Mutations in a minibinder against a Paenibacillus DUF4183 protein

The target was a DUF4183 domain-containing protein from Paenibacillus.

Target sequence, possibly a single domain: MLPTAARYFYMPETDLDLTESAAVAVSQFTNDEGDAVADFSTLGPNSFSNLYINGIIQPGNSYSVNPSELYFPPQSTTIYAGTPIVLETVQLTANVTV

Starting binder sequence: SYIELISYEIVELYEDDDGEYYVVFRLAYRRDGSDKIEEIDMEVQLLKDVFELLKKYPDVMQQNMFPAIQNLLQEYLS

Folding the sequences together gives this model.
Amino acid sequence: MLPTAARYFYMPETDLDLTESAAVAVSQFTNDEGDAVADFSTLGPNSFSNLYINGIIQPGNSYSVNPSELYFPPQSTTIYAGTPIVLETVQLTANVTV
Amino acid sequence: SYIELISYEIVELYEDDDGEYYVVFRLAYRRDGSDKIEEIDMEVQLLKDVFELLKKYPDVMQQNMFPAIQNLLQEYLS
């Protein structure tokens, strides 16, 4: 069974201040086709996400994702307007070796 | 029974003869209610970009992958 991935794109039009948390609704993202997104459909129990802010991969504890939003807990960071944000969801499969 | 993934490390990263990418993780885990730490090796097929990220940023990628690896282990041992 092959691994799969989906990518979701967002670029804020104004600065995104994270000091008191922030959430970006899934409807603000577009997919690889440039279409609006209804949910982050590749989230599942065997999945993980990669988040890129300005092309820099983010540690998993700096954000969370559910099917309806990307959430940033409070942190001393501003994401400036025009910064590309890419969320990638990856579905894994595995074989276990004993 | 419930399985708790404690930690895991990269044992091997490789590309096979067909050009497919893999990682072998050594997982340390505990069954719910037990003090004993058990180990198992898990092979995961990866997309090329994930393979390259795991090579370049192993700590960040292992942090990001942890919940998926936890769930895969739970499914296997259940």
């Amino acid at each position: 069974m092959l691994p799969t991935a989906a990518r979701y794109f967002y670029m804020p039009e104004t600065d995104l201040d994270l000091t008191e948390s922030a959430a970006v609704a899934v409807s603000q993202f577009t997919n690889d086709e440039g279409d609006a997104v209804a949910d982050f459909s590749t989230l599942g129990p065997n999945s993980f996400s990669n988040l890129y802010i300005n092309g820099i991969i983010q540690p998993g504890n700096s954000y969370s994702v559910n099917p309806s939003e990307l959430y940033f807990p409070p942190q001393s960071t501003t994401i400036y307007a025009g910064t590309p944000i890419v969320l990638e969801t990856v579905q894994l499969t595995a074989n276990v070796t004993v | 029974s419930y399985i708790e993934l404690i930690s895991y490390e990269i044992v091997e990263l490789y590309e096979d003869d067909d050009g497919e990418y893999y990682v072998v993780f050594r997982l340390a885990y505990r069954r719910d209610g037990s003090d004993k730490i058990e180990e198992i090796d898990m092979e995961v097929q990866l997309l090329k970009d994930v393979f390259e990220l795991l090579k370049k940023y192993p700590d960040v990628m292992q942090q990001n992958m942890f919940p998926a690896i936890q769930n895969l282990l739970q499914e296997y041992l259940s």

All structures and effects on binding described here were computed, and none were measured.

The first variant changed the binder's glutamine 45 to tyrosine and aspartate 49 to histidine. Computed binding stayed about level, so the starting design remained the baseline. Tyr45 kept glutamine's contact with target Pro3 and added hydrogen bonds to target Asn95 and the Thr93 backbone. Asp49 had sat near the like charge of target Glu88, whereas His49 hydrogen-bonded to it. These favorable-looking contacts brought no net gain.

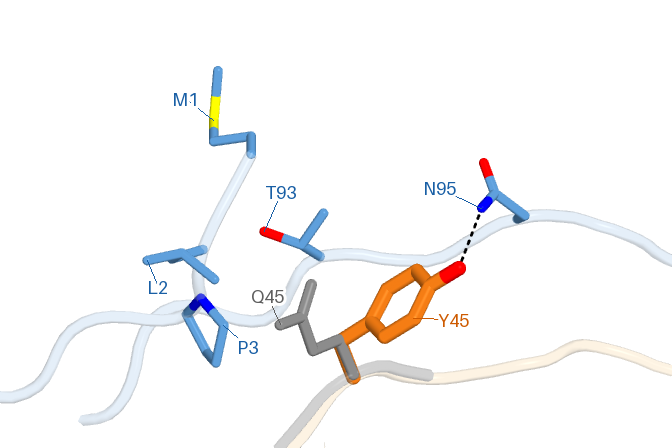
Glutamine 45 to tyrosine near target Pro3, Thr93 and Asn95, with the old side chain gray, the new one orange and target residues blue. Each close-up shows one of several predicted models, with close polar atoms joined by dashes; only those that persist from model to model count as bonds in the text.

Aspartate 41 to isoleucine with asparagine 64 to arginine made the binder far less likely to bind, by the model. Position 41, on the third strand, kept its backbone pairing with target Thr97. On the second helix, Arg64 still bonded to target Asn50, but traded a bond to the Gly60 backbone for one to that of Gln58 and lay against Phe48 and Ile57. Binder Val60, Met61 and Ala68 each lost contact with part of this surface, suggesting that arginine crowded its neighbors.

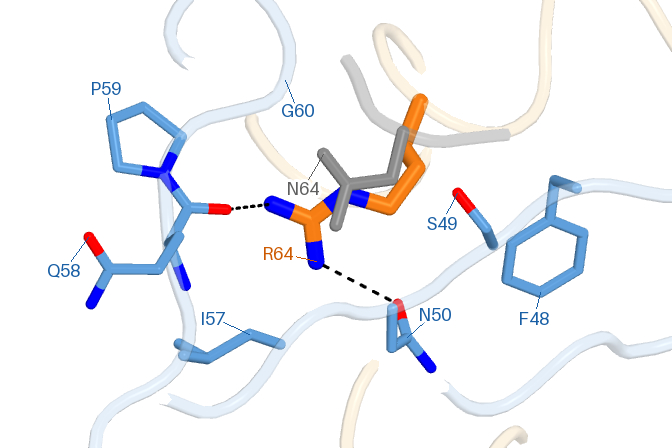
Asparagine 64 to arginine, with target Phe48, Asn50, Ile57, Gln58 and Gly60.

Glutamate 43 to glutamine and glutamate 75 to alanine together left predicted binding essentially unchanged. Position 43 paired with target Asn95 through its backbone, which glutamine did equally well. Ala75 gave up the hydrogen bond to target Asn46, which therefore looked dispensable.

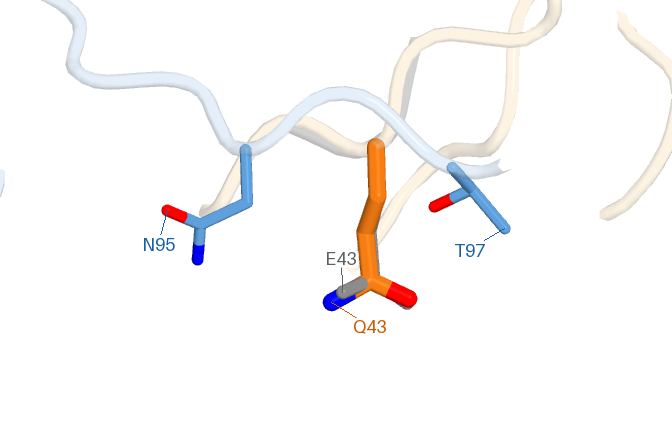
Glutamate 43 to glutamine beside target Asn95 and Thr97.

Next came glutamine 63 to threonine and glutamate 75 to leucine, which were predicted to impair binding. The shorter Thr63 lost glutamine's hydrogen bond to the backbone of target Gly60, and Leu75 only grazed target Asn46. Since alanine had been tolerated at 75, the loss at 63 was the likelier cause, though leucine may have carried its own cost.

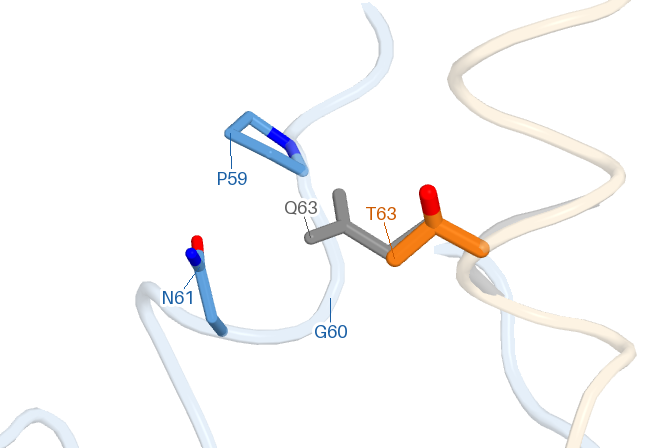
Glutamine 63 to threonine near target Pro59, Gly60 and Asn61.

With aspartate 49 to tyrosine and asparagine 71 to glutamate, computed binding went down sharply. Tyr49 removed the like-charge pairing, bonded to target Glu88 and touched Arg7. Glu71 stayed against target Pro45 but lost the hydrogen bond to Asn46, while binder Leu47 and Met61 lost target Ala5 and Asn50, respectively. Either the bulky ring or the new charge could have been responsible.

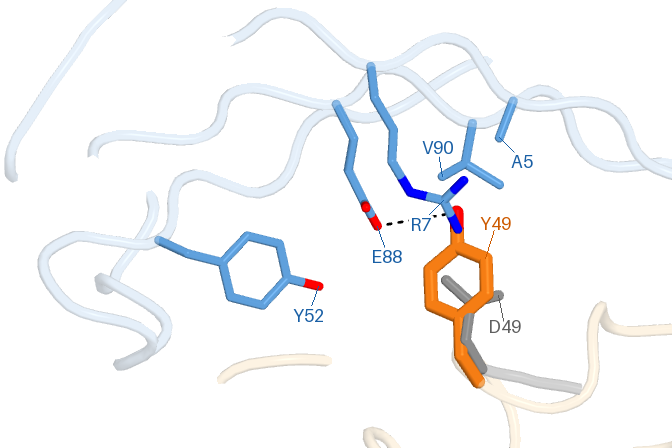
Aspartate 49 to tyrosine, with target Arg7 and Glu88.

Aspartate 41 to histidine plus valine 60 to leucine was predicted to improve binding, and this variant became the baseline. His41 kept the strand pairing with target Thr97 and added a further hydrogen bond and closer packing there. Val60 had touched target Ile57, and the longer Leu60 also reached Pro59, a suitable nonpolar partner. Either mutation may have contributed.

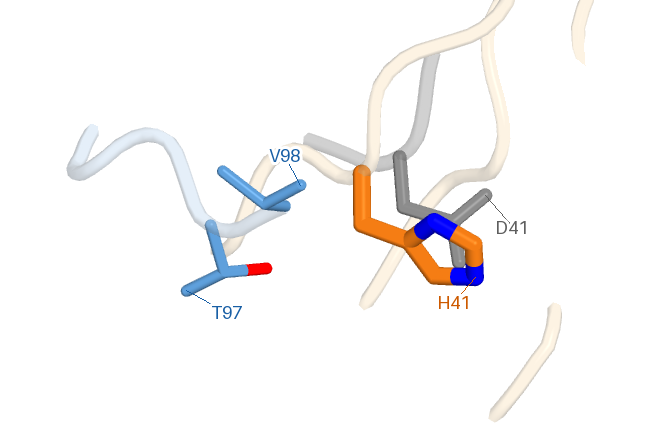
Aspartate 41 to histidine beside target Thr97 and Val98.

The variant with isoleucine 40 to leucine and methionine 61 to arginine was much less likely to bind, by the model. Leu40 touched target Val96 just as isoleucine had. Met61 had rested on target Phe48, but Arg61 found no stable partner, and binder Asn64 shifted its backbone bond from target Gly60 to Ser49. A charged group was probably a poor substitute for methionine beside the aromatic ring.

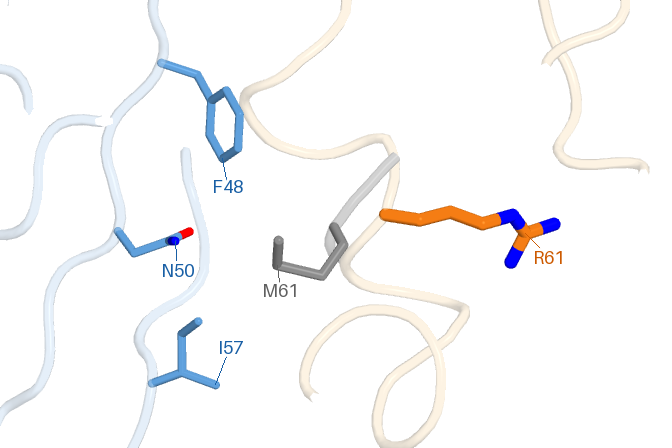
Methionine 61 to arginine near target Phe48, Asn50 and Ile57.

Aspartate 49 to histidine returned, now with asparagine 64 to lysine. Computed binding went up, and both mutations entered the baseline. His49 again replaced the like-charge pairing with a hydrogen bond to target Glu88. Where Asn64 had bonded only to the backbone of target Gly60, Lys64 reached the Asn50 side chain and the backbones of Ser49 and Gln58. Its flexible chain and compact amine seemed well suited to this cluster of acceptors. His49 had brought no gain in its earlier pairing, which pointed toward lysine without isolating it.

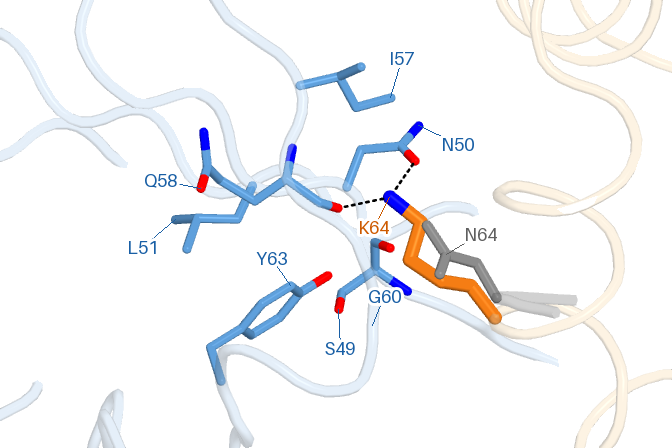
Asparagine 64 to lysine, with target Ser49, Asn50, Gln58 and Gly60.

Combining glutamine 45 to tyrosine with lysine 64 to asparagine lowered predicted binding. Tyr45 regained its bonds to target Thr93 and Asn95 and also touched Met1. Asn64 fell back to bonding with the target Gly60 backbone, abandoning Ser49, Asn50 and Gln58. The additions at 45 apparently could not replace lysine's network.

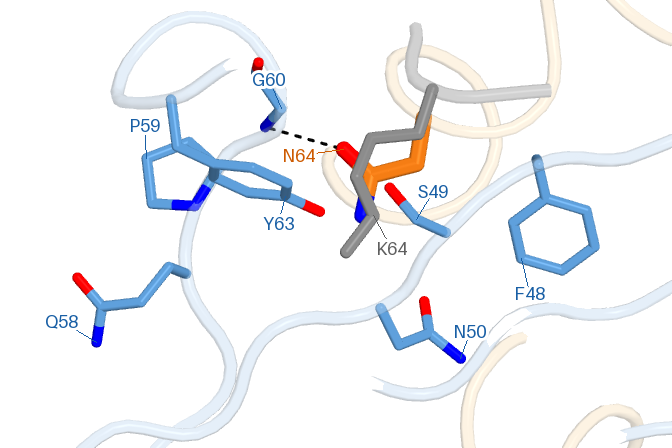
Lysine 64 to asparagine near target Ser49, Asn50, Gln58 and Gly60.

Leucine 60 to methionine and lysine 64 to phenylalanine were predicted to impair binding severely. Met60 touched target Ile57 instead of Pro59. Phe64 lay against target Phe48, Ile57, Pro59 and Gly60, but its ring could form none of lysine's hydrogen bonds. Covering this site with nonpolar bulk probably left its polar groups unsatisfied.

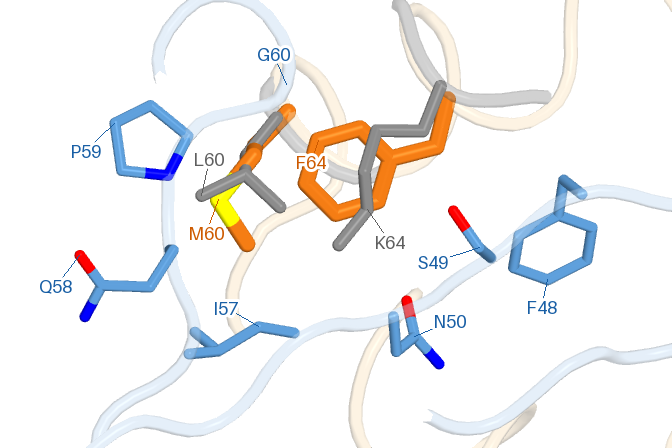
Lysine 64 to phenylalanine and leucine 60 to methionine, with target Phe48, Asn50, Ile57 and Pro59.

After lysine 64 to arginine and tyrosine 76 to serine, computed binding fell steeply. Arg64 bonded to target Asn50 and Gln58 but missed Ser49, and binder Tyr57 and Leu60 lost their contacts with target Ile57 and Pro59. Ser76 still touched target Val96, with much less surface to offer. Both arginine variants had disturbed nearby packing, suggesting that positive charge alone was insufficient at 64, although neither tested arginine by itself.

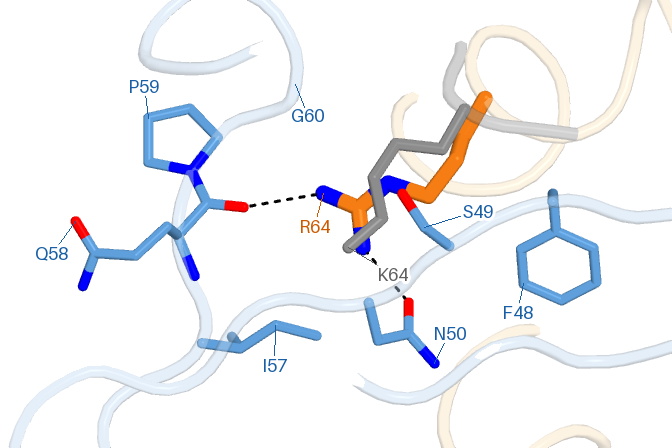
Lysine 64 to arginine beside target Phe48, Ser49, Asn50 and Gln58.

Glutamate 43 to threonine with valine 50 to leucine left the binder far less likely to bind, by the model. Thr43 preserved the backbone pairing with target Asn95, and Leu50, on the first helix, touched target Val90 as valine had. The contacts did not explain the drop, though leucine may have been too large for the space.

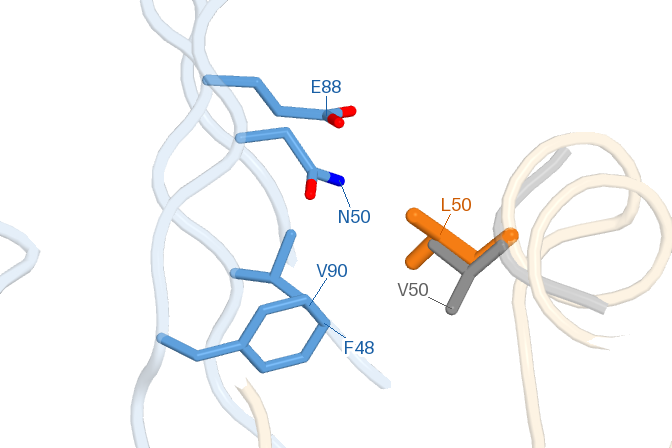
Valine 50 to leucine near target Phe48 and Val90.

For glutamate 43 to glutamine and leucine 60 to tyrosine, the model predicted a large loss of binding. Gln43 kept the strand pairing and had been tolerated before, so suspicion fell on Tyr60. It retained contact with target Pro59 and bonded to the Gln58 backbone, while binder Lys64 lost its own bond there and binder Tyr57 left target Ile57. The large ring may have displaced more useful interactions.

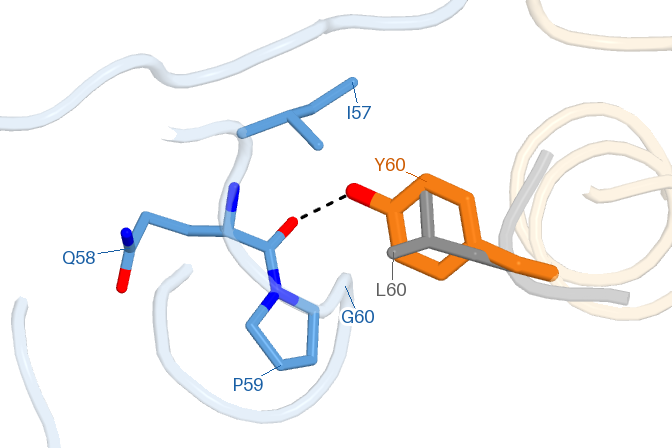
Leucine 60 to tyrosine, with target Ile57, Gln58 and Pro59.

Leucine 46 to valine and methionine 65 to lysine sent computed binding far down, and the model could not place the binder reliably. In the baseline, Leu46 sat in a loop and only brushed target Pro3 and Leu92, while Met65 rested on target Phe48. A charge at that nonpolar contact was the plausible cause, but the new contacts could not be assessed.

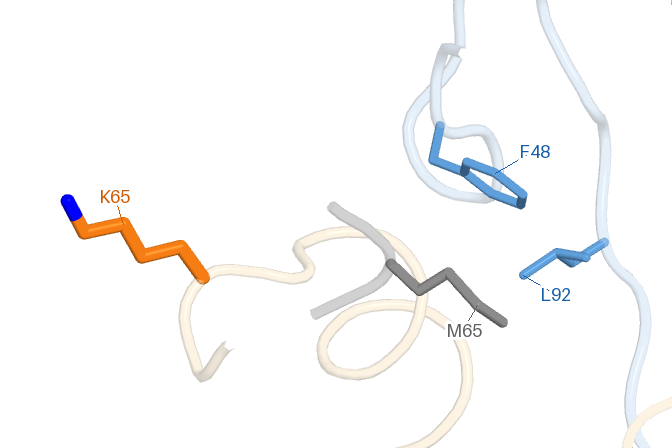
Methionine 65 to lysine, overlaid on the baseline's pose, near target Phe48 and Leu92.

Isoleucine 40 to alanine and leucine 53 to glutamine made the binder more likely to bind, by the model, and both were carried forward. Ala40 touched target Val98 instead of Val96, whose backbone gained a hydrogen bond from binder Tyr76. Gln53 kept leucine's contact with target Ile57 and added hydrogen bonds to Asn50 and Tyr52, so its amide appeared to suit this partly polar surface. Binder Val50 also regained contact with target Phe48.

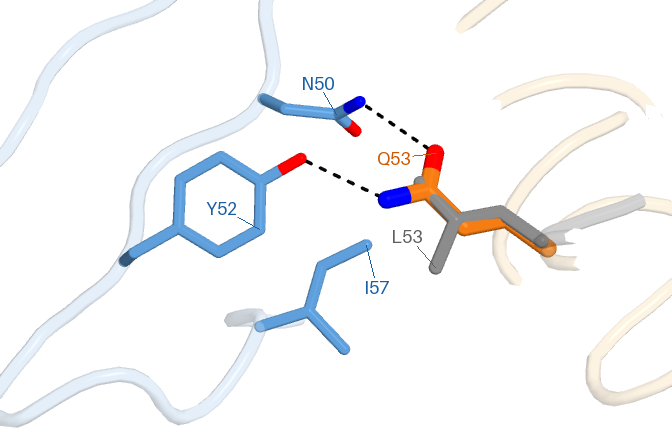
Leucine 53 to glutamine, with target Asn50, Tyr52 and Ile57.

Glutamate 43 to tyrosine with leucine 60 to asparagine had little effect on computed binding, and the baseline stood. Tyr43 kept the backbone pairing with target Asn95. Asn60 still touched target Pro59 and added a bond to the Gly60 backbone, while binder Lys64 lost its bond to target Ser49. Position 60 thus seemed able to accept a polar residue of about leucine's size.

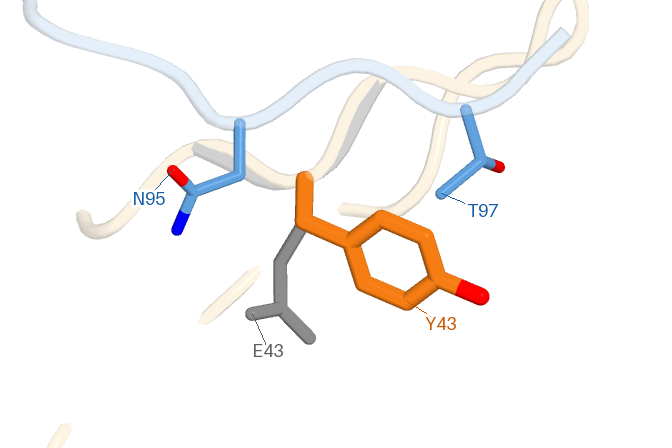
Glutamate 43 to tyrosine beside target Asn95 and Thr97.

Glutamine 53 to leucine and lysine 64 to asparagine restored the starting residues and were predicted to impair binding. Leu53 kept only the contact with target Ile57, and Asn64 bonded only to the target Gly60 backbone. Neither bonded to target Asn50 any longer, which supported the value of polar partners there.

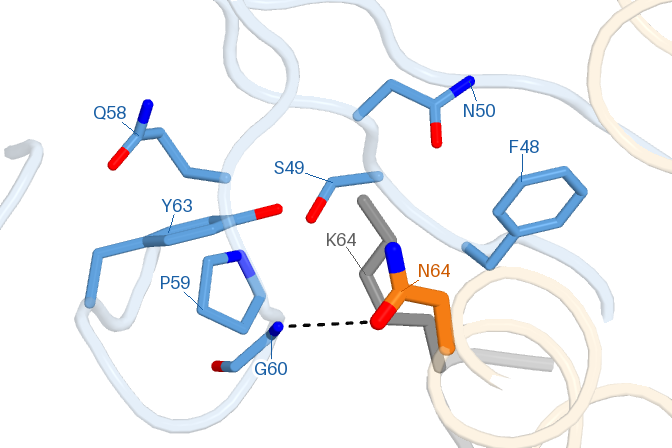
Lysine 64 to asparagine among target Ser49, Asn50, Gln58 and Gly60.

Computed binding dropped heavily with glutamine 53 to methionine and proline 67 to valine. Met53 stayed against target Ile57 but lost the bonds to Asn50 and Tyr52, and binder Lys64 also let go of target Asn50. Val67, like proline, hardly reached target Pro45. The lost bonds offered one explanation, though removing proline may also have altered the second helix.

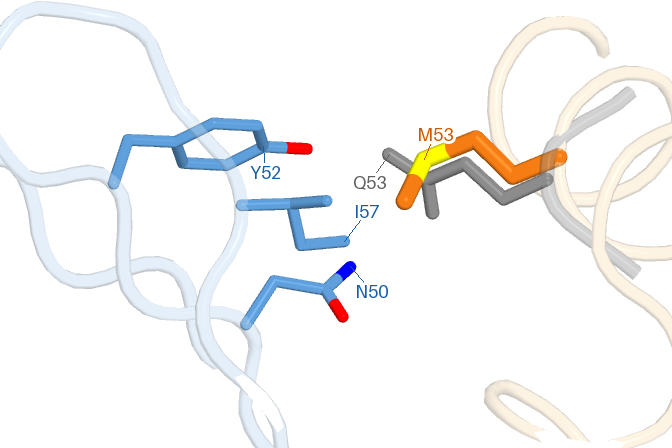
Glutamine 53 to methionine near target Asn50, Tyr52 and Ile57.

Glutamate 43 to aspartate and leucine 77 to methionine left the binder about as likely to bind, by the model. Asp43 maintained the backbone pairing with target Asn95. Met77 made fuller contact with target Val98 than leucine had, while binder Val44 lost target Leu92. Neither mutation was kept.

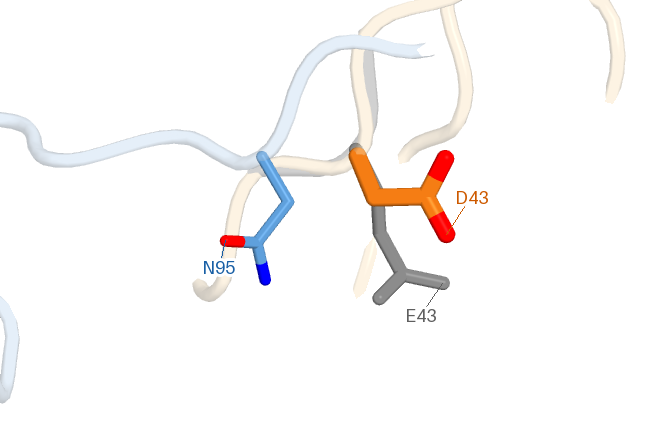
Glutamate 43 to aspartate beside target Asn95.

The best design was therefore the baseline carrying Ala40, His41, His49, Gln53, Leu60 and Lys64. Its interface was modelled with confidence, and it was predicted to be far more likely to bind than the starting design.

Final binder sequence: SYIELISYEIVELYEDDDGEYYVVFRLAYRRDGSDKIEEAHMEVQLLKHVFEQLKKYPDLMQQKMFPAIQNLLQEYLS

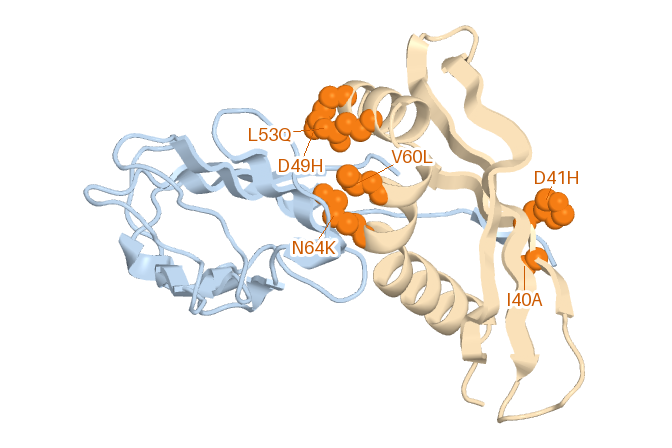
The final complex, with the target pale blue, the binder pale orange and side chains that differ from the start as orange spheres.

The predictions favored a binder that paired its third strand with target Asn95 and Thr97 through positions 43 and 41, with Met42 and Val44 covering target Ala94, Val96 and Leu92. Position 43 accepted varied side chains. At the helices, the model favored nonpolar residues around target Phe48, namely Val50, Met61 and Met65, beside hydrogen-bonding residues of the right reach: Gln53 for target Asn50 and Tyr52, and Lys64 for target Asn50 and the Ser49 and Gln58 backbones. The best design also had histidine at 49 facing target Glu88, a medium-sized residue at 60 against target Pro59, and Asn71 and Tyr76 bonded to target Asn46 and Val96.

The predictions argued against positive charge at 61 or 65, arginine or phenylalanine at 64, tyrosine at 60, leucine at 50 and nonpolar replacements for Gln53. Because mutations were made in pairs, these preferences for individual positions remained inferences.